# Interface changes in a nanobody designed against a bacterial DUF559 protein

## The starting design

The starting design was a 113-residue nanobody (VHH) modelled against a bacterial DUF559 domain-containing protein, where it lay across the C-terminal helix and nearby loops. All structures and effects described here were computed, and no binding was measured.

Target, possibly one domain of the full protein: MSRLASQFERLWALHRGPALTKEVTFYPGRRFRFDYAHQAINGFKAAIELDGGVFVGGRHSRGMGQVRDAEKGRLAAYSGWNVIHFTSKCLTLENIKQAVEWFWKKIKERA

Starting nanobody: DVQLQASGGGSVQAGGSLRLSCVASQNVFSSNLAGWYRQVPGSQRERVALIILGDLFYAGSVEGRFTISRDNAKNSIYLQMNNLKPEDSAVYYCRADYFRVYWGQGTQVTVSS

Predicted structure:
């Protein structure tokens, strides 16, 4: 587990975020995965992506990586997924609190 | 790993009552989301009653007839089902969100007219 993933999971638990499933495939016939996902029964779909390589020239910063990321984003949107991204710079207590509050609000709206 | 055991299903005539129980092998019902779903063959599993952050939510079709409750000391949730209708016939599943989603094995409710 990466340092970013460990930090995310600790902050999410600290703020009592809803249960998440790791490494979730979302499109039949493709290998695209979300790092974390919550899928309430009755249509609310939300996922979290940890973009650890963005600032150091990793896979997401290279041409083919950007093409794959764009396709993944379109297919997620067409499939009704709300995708929230965190980088190492924005993985903060306040941003996690906001995301947790948003998740619970959306879950309750679908309850 | 956490196991949820649902029980209390059975056959009743319309207008009757049943009480479902779901016991967990660990204290998972103190979590922020727990409740009951139901499924008929060929359909998606549908929400019946949930406890979310202490608030109670019911499907419109069961509101006023069903009551969800929780007993954390017994690691259990319950569903009291009154004035049952044939449309309530389904397999009922309990759910708990405790770091991940856990489901019970289901208990069959059959309501005859």
């Amino acid at each position: 587990m990466s340092r970013l993933a460990s930090q995310f999971e600790r902050l999410w638990a600290l703020h009592r975020g809803p249960a998440l499933t790791k490494e979730v495939t979302f499109y039949p016939g493709r290998r695209f995965r979300f790092d974390y996902a919550h899928q309430a029964i009755n249509g609310f779909k939300a996922a979290i992506e940890l973009d650890g390589g963005v600032f150091v020239g990793g896979r997401h910063s290279r041409g083919m990586g950007q093409v794959r990321d764009a396709e993944k984003g379109r297919l997620a949107a067409y499939s009704g997924w709300n995708v929230i991204h965190f980088t190492s710079k924005c993985l903060t207590l306040e941003n996690i609190k906001q995301a947790v509050e948003w998740f619970w609000k959306k879950i309750k709206e679908r309850a | 790993d956490v196991q949820l055991q649902a029980s209390g299903g059975g056959s009743v005539q319309a207008g009757g009552s049943l009480r479902l129980s779901c016991v967990a092998s660990q204290n998972v019902f103190s979590s922020n989301l727990a409740g009951w779903y139901r499924q008929v063959p060929g359909s998606q599993r549908e929400r019946v009653a949930l406890i979310i952050l202490g608030d109670l939510f019911y499907a419109g079709s069961v509101e006023g007839r069903f009551t969800i409750s929780r007993d954390n000391a017994k690691n259990s949730i319950y569903l009291q089902m009154n004035n049952l209708k044939p449309e309530d016939s389904a397999v009922y599943y309990c759910r708990a969100d405790y770091f991940r989603v856990y489901w019970g094995q289901g208990t069959q409710v059959t309501v005859s007219s």

Residues are numbered sequentially along each chain, without an antibody numbering scheme. Target Trp104, on the helix, was contacted by Asn32 and Leu33 of the binder's CDR1 and by Ile52 and Leu53 of CDR2. Target Lys108, one turn along, lay against binder Ile52, Leu53 and Phe57 and formed a salt bridge with Asp55. Binder Phe57 and framework Arg47 met target Ala111, the arginine also hydrogen-bonding to its backbone.

Among the target's loops, the Arg16 backbone formed a hydrogen bond with binder Asn32, Ala19 touched CDR3 Asp97, and Ile41 rested against framework Tyr37 and Trp103. Each variant was made from, and compared with, the best design so far (the baseline). Changes were carried forward only where stated.

## CDR2 and the margins of the site

Changing leucine 53 to aspartate in CDR2 decreased predicted affinity. The leucine had covered target Trp104 and Lys108, whereas the variant could not be placed reliably. A short, charged side chain is costly to strip of water and may have suited the tryptophan surface poorly, despite the nearby lysine.

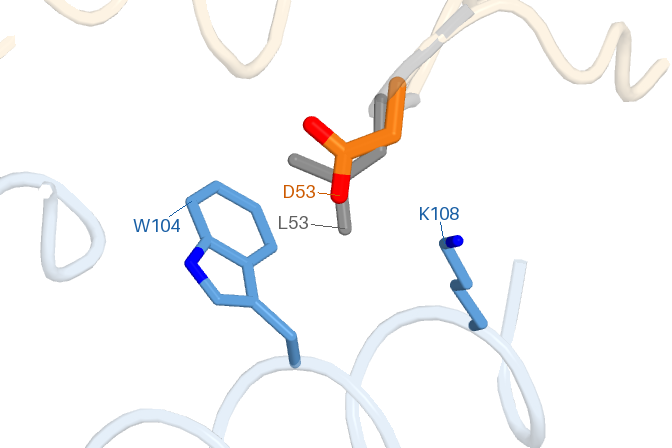
Leucine 53 to aspartate beside target Trp104 and Lys108, with the old side chain in gray, the new one in orange and target residues in blue. Each close-up shows one of several predicted models, with close polar atoms joined by dashes; the discussion ignores those that don't recur across predictions.

A variant combining phenylalanine 29 to leucine in CDR1 with tyrosine 98 to glycine in CDR3 scored above the baseline and replaced it. Neither aromatic residue had made a persistent target contact. Leu29 made none either, and Gly98 only grazed target Ala19, so the contacts did not explain the gain or assign it to either change.

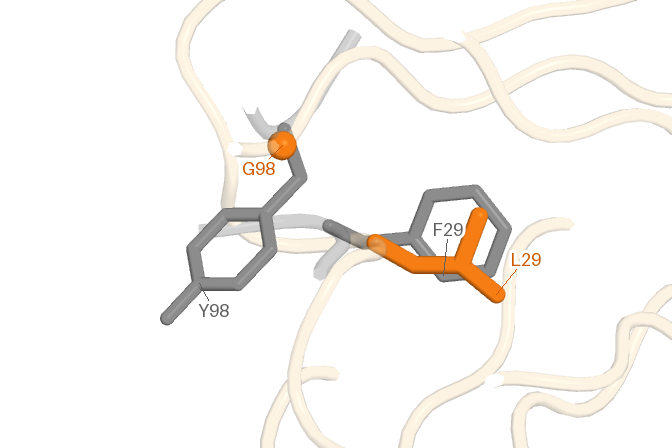
Tyrosine 98 to glycine and phenylalanine 29 to leucine, with no target residue near enough to be drawn.

Together, aspartate 55 to glycine and phenylalanine 57 to valine in CDR2 and phenylalanine 99 to glutamine in CDR3 had a strongly negative predicted effect. They removed the salt-bridge partner of target Lys108, the ring against target Lys108 and Ala111, and the ring that brushed target Ala19 and Leu20. No dependable binding geometry emerged, and the individual costs could not be separated.

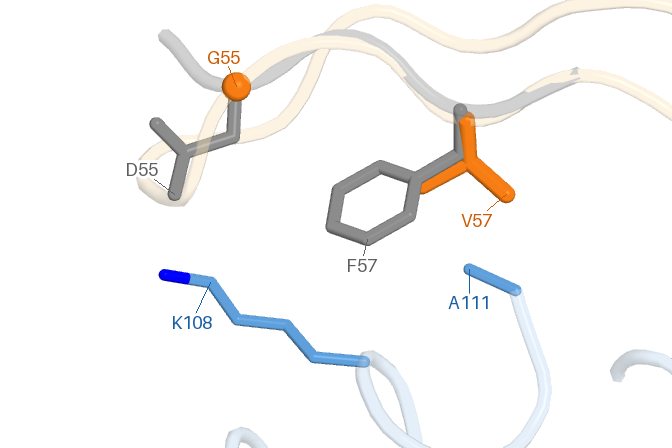
Phenylalanine 57 to valine and aspartate 55 to glycine, laid onto the earlier design's pose, with target Lys108 and Ala111.

Predicted affinity decreased sharply with aspartate 55 to serine plus glycine 98 to lysine, and the binder's position became uncertain. Serine lacked the charge that had paired with target Lys108, while lysine added bulk and charge where glycine had skimmed target Ala19. Either could have contributed.

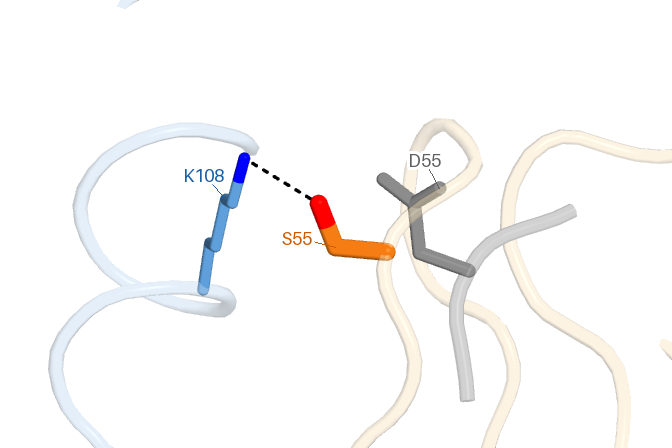
Aspartate 55 to serine, with target Lys108.

The combination of leucine 50 to valine in CDR2 with glycine 98 to glutamate and phenylalanine 99 to glutamine scored far below the baseline. Binder Leu50 had made no lasting contact, and the CDR3 residues had only lightly touched the target's Ala19–Leu20 segment. The variant had no well-defined placement, which such slight prior contacts did not explain.

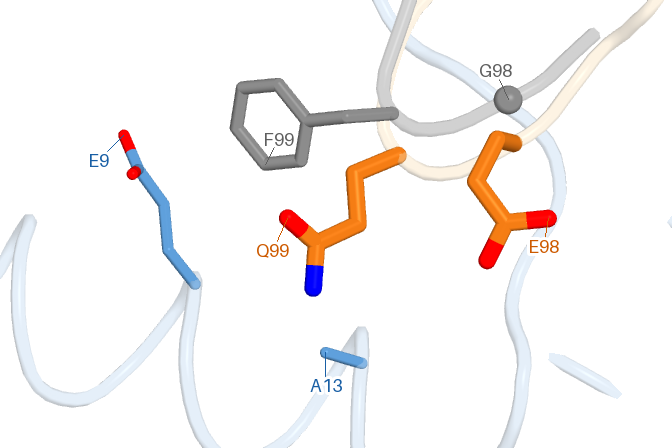
Phenylalanine 99 to glutamine and glycine 98 to glutamate, with target Glu9 and Ala13.

On its own, aspartate 55 to alanine had a negative predicted effect. The salt bridge with target Lys108 disappeared, and alanine formed no consistent contact in its place. The charge pair therefore seemed useful in this baseline, although the complex could still be modelled without it.

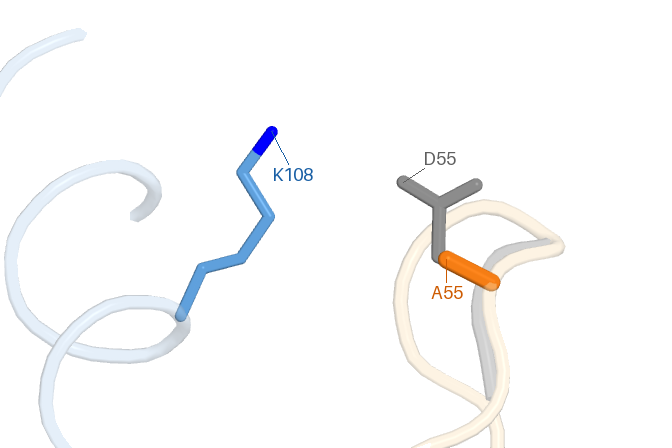
Aspartate 55 to alanine, with target Lys108.

## The base of CDR3 and the C-terminal helix

Changing arginine 95 to serine, at the base of CDR3, greatly decreased predicted affinity. The arginine had made only glancing contact with target Gln39, Ala40 and Ile41, yet the variant could not be positioned with confidence. A role in supporting the shape of CDR3 was possible, but the contacts did not establish one.

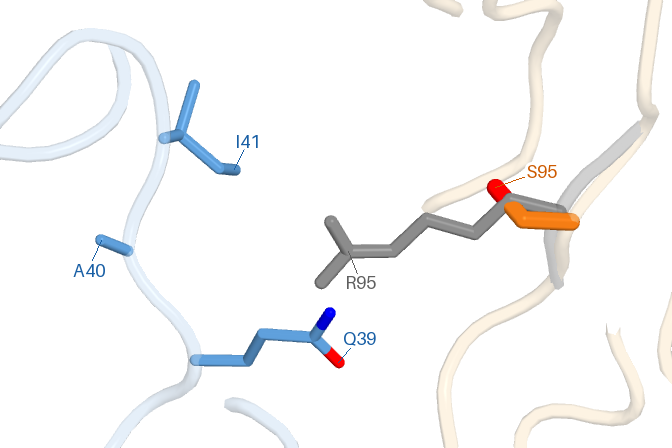
Arginine 95 to serine, laid onto the earlier design's pose, with target Gln39, Ala40 and Ile41.

The predicted effect of leucine 53 to glutamine was positive, and the change was kept. Glutamine preserved the leucine's packing against target Trp104 and Lys108 and added a hydrogen bond to the lysine. Being neutral and longer than the aspartate tried earlier, it could plausibly cover the tryptophan while offering its amide oxygen to the lysine.

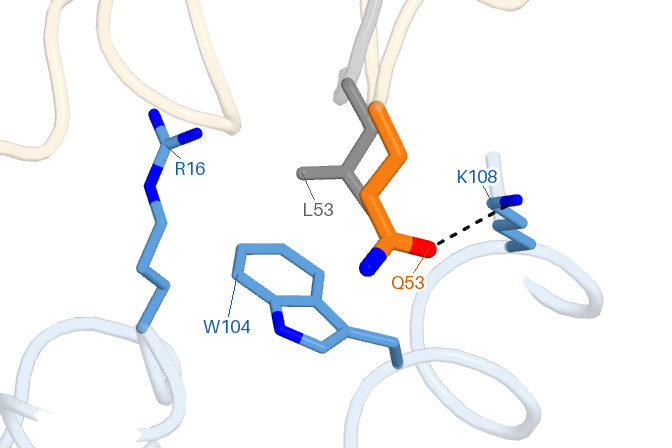
Leucine 53 to glutamine, with target Arg16, Trp104 and Lys108.

With leucine 50 changed to arginine, the design scored below the baseline. Unlike leucine, arginine reached target Ala111, and binder Ile52 gained contact with target Ile107. However, binder Asn32 lost its hydrogen bond to target Arg16, and binder Arg47 lost its packing against Ala111. These losses apparently outweighed the new contacts.

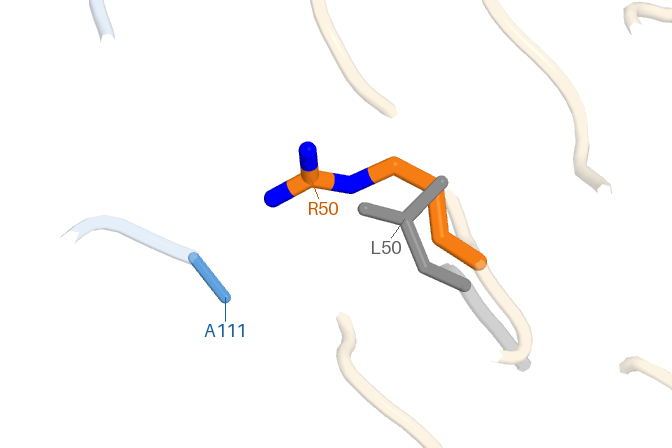
Leucine 50 to arginine, with target Ala111.

## CDR3 and the loop around target Ala19

Aspartate 97 to leucine caused a large decrease in predicted affinity. The aspartate had rested against target Ala19, and its replacement left the binding mode unresolved. The two side chains branch similarly, which suggested that this site depended on the carboxylate's polarity or could not accommodate the bulkier methyl groups.

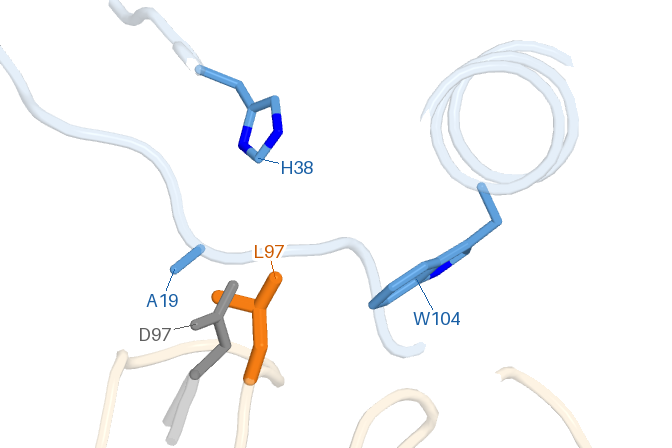
Aspartate 97 to leucine, with target Ala19, His38 and Trp104.

Predicted affinity increased when valine 101 in CDR3 was changed to alanine, and this variant became the baseline. Alanine kept the marginal contact with target Ala19 and also brushed Gln39. Elsewhere, binder Asp97 gained a hydrogen bond to the Ala19 backbone, while target Arg16 gained a hydrogen bond with the backbone of binder Ser30 and packing from binder Asn32. The smaller side chain may have let CDR1 and CDR3 settle closer to the target.

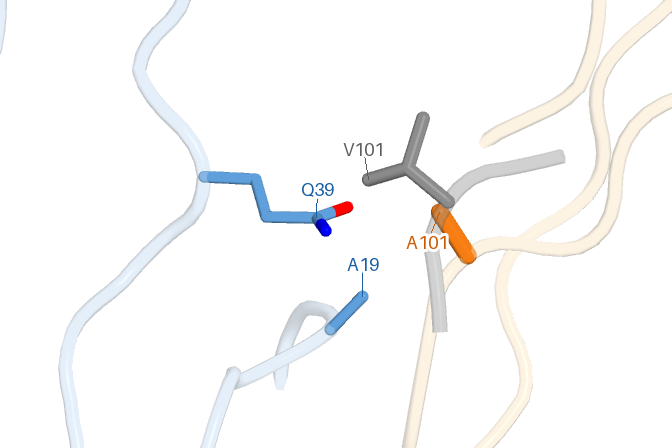
Valine 101 to alanine, with target Ala19 and Gln39.

## CDR2 around target Lys108

Phenylalanine 57 to leucine had a negative predicted effect. The ring had spanned target Lys108 and Ala111, whereas leucine scarcely reached the lysine. A new hydrogen bond from binder Arg47 to the backbone of target Ile107 apparently did not compensate for the loss of that broad surface.

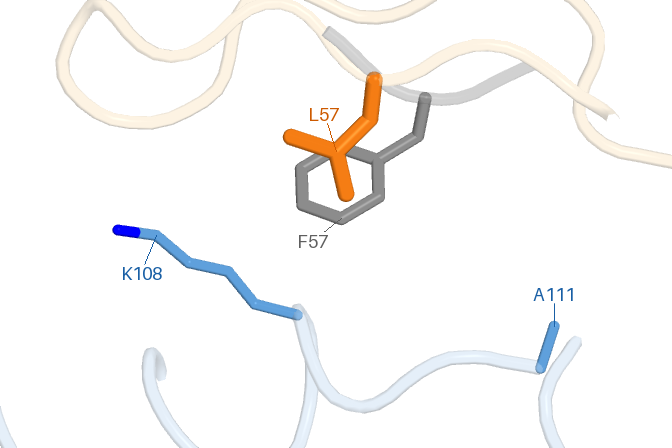
Phenylalanine 57 to leucine, with target Lys108 and Ala111.

The variant carrying isoleucine 52 to tyrosine scored far below the baseline. Isoleucine had fitted against both Trp104 and Lys108 of the target, and no reliable arrangement was found with tyrosine. The longer, rigid side chain was probably too large for the space beside the helix.

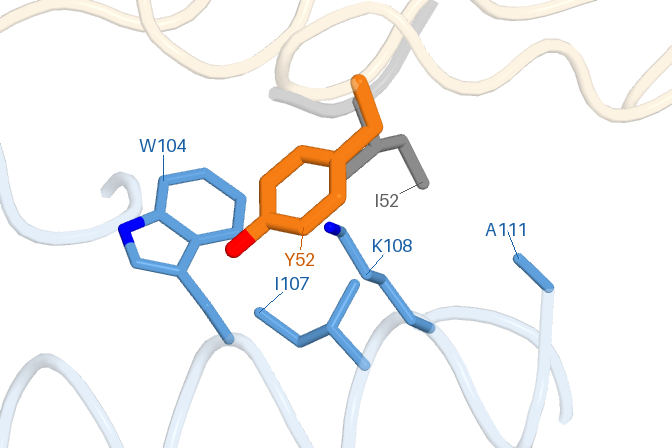
Isoleucine 52 to tyrosine, laid onto the earlier design's pose, with target Trp104, Ile107, Lys108 and Ala111.

For aspartate 55 to tyrosine, the predicted effect was strongly negative. The salt bridge gave way to a faint contact with target Lys108. Alanine had also removed the charge, at less cost in an earlier baseline, so the bulk of tyrosine may have imposed an additional penalty.

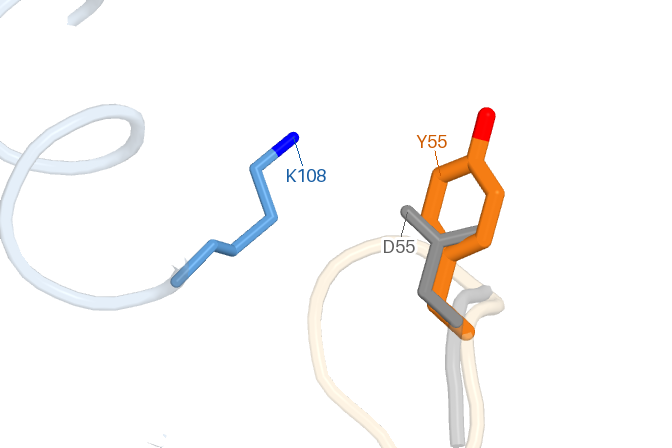
Aspartate 55 to tyrosine, with target Lys108.

## CDR1, target Trp104 and the surrounding rim

Changing asparagine 32 to leucine decreased predicted affinity. Leucine still lay against target Arg16 and Trp104 but could not reproduce the amide's hydrogen bond to the Arg16 backbone. The bonds from binder Ser30 to target Arg16 and from binder Asp97 to target Ala19 also vanished, suggesting that the asparagine helped align its polar neighbours at the interface.

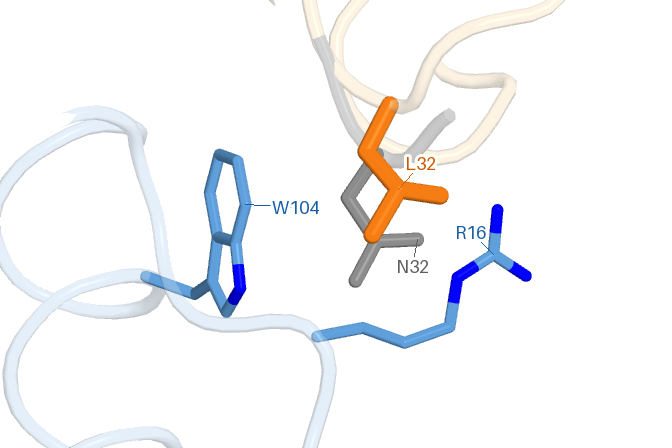
Asparagine 32 to leucine, with target Arg16 and Trp104.

Leucine 33 to alanine placed the design far below the baseline. Both side chains contacted target Trp104, so the loss of a contact partner did not account for the result. Alanine may have left space unfilled beside the tryptophan ring.

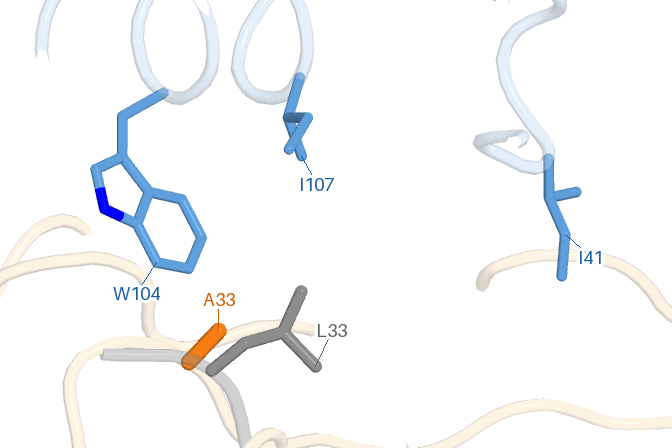
Leucine 33 to alanine, with target Ile41, Trp104 and Ile107.

Leucine 33 to arginine increased predicted affinity and was carried forward. Arginine maintained contact with target Trp104, extended to Ile107 and formed a hydrogen bond with His38. Its long aliphatic stem probably filled the space that alanine could not, while its polar tip reached a partner unavailable to leucine.

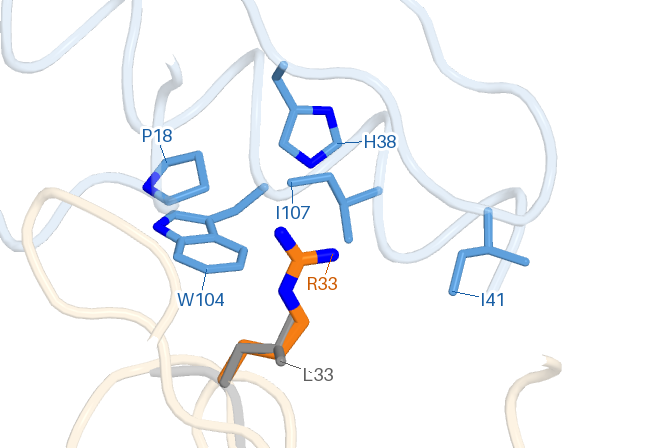
Leucine 33 to arginine, with target Pro18, His38, Ile41, Trp104 and Ile107.

A variant combining serine 31 to alanine in CDR1, aspartate 55 to serine in CDR2 and arginine 100 to isoleucine in CDR3 scored above the baseline, and all three changes were kept. Before and after, binder position 31 only grazed target Arg16, as position 100 did target Ala19 and Leu20. Ser55 gave up the salt bridge, and packing was lost between binder Arg47 and target Ala111 and between binder Gln53 and target Lys108. The contacts did not explain the gain, and no single change could be credited, but the salt bridge was evidently dispensable in this combination.

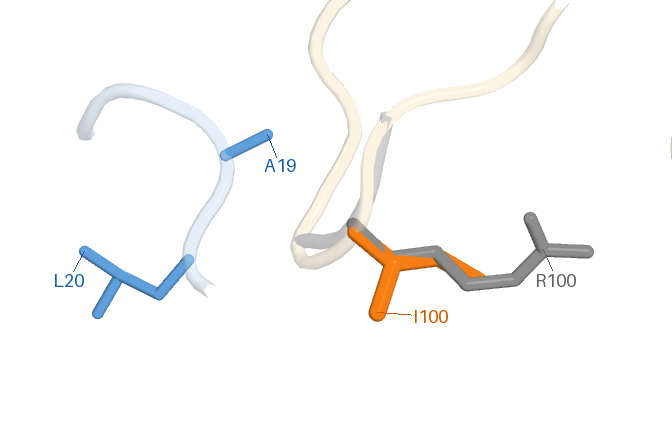
Arginine 100 to isoleucine, with target Ala19 and Leu20.

## The resulting interface

That variant was the best overall, scoring far above the starting design with a confidently predicted interface.

Final nanobody: DVQLQASGGGSVQAGGSLRLSCVASQNVLSANRAGWYRQVPGSQRERVALIIQGSLFYAGSVEGRFTISRDNAKNSIYLQMNNLKPEDSAVYYCRADGFIAYWGQGTQVTVSS

It carried Leu29, Ala31, Arg33, Gln53, Ser55, Gly98, Ile100 and Ala101 in place of the starting residues. Binder Phe99, earlier a marginal contact, now nestled among target Phe8, Glu9, Trp12, Leu20, Lys22 and Tyr36 and formed a backbone-to-backbone hydrogen bond with Leu20. This arrangement could not be traced to any one change.

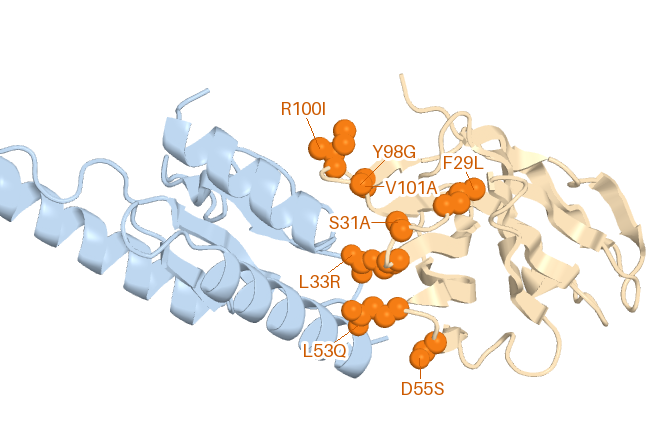
The whole final complex, with the target in pale blue, the binder in pale orange and side chains that differ from the start as orange spheres.

Overall, the predictions favored close packing around target Trp104 and Lys108, supplemented by hydrogen bonds. On the binder, this meant a compact hydrophobic isoleucine at 52, an aromatic ring at 57, and side chains able both to pack and to hydrogen-bond at 33 (arginine) and 53 (glutamine). Along the target's Arg16–Leu20 loop, they favored polar Asn32 and Asp97 as backbone partners and a small residue at binder position 101. They also supported retaining binder Arg95, despite its light contacts, and Phe99, although it was never changed alone. Framework Tyr37 and Arg45 covered target Ile41 in the final model but were not varied.

The predictions disfavored tyrosine at binder position 52 or 55, leucine at 32, 57 or 97, alanine at 33, aspartate at 53 and arginine at 50. Charged residues at 98 scored poorly, though only in combination with other changes. At 55, aspartate was preferred to alanine, while serine was accommodated alongside Ala31 and Ile100.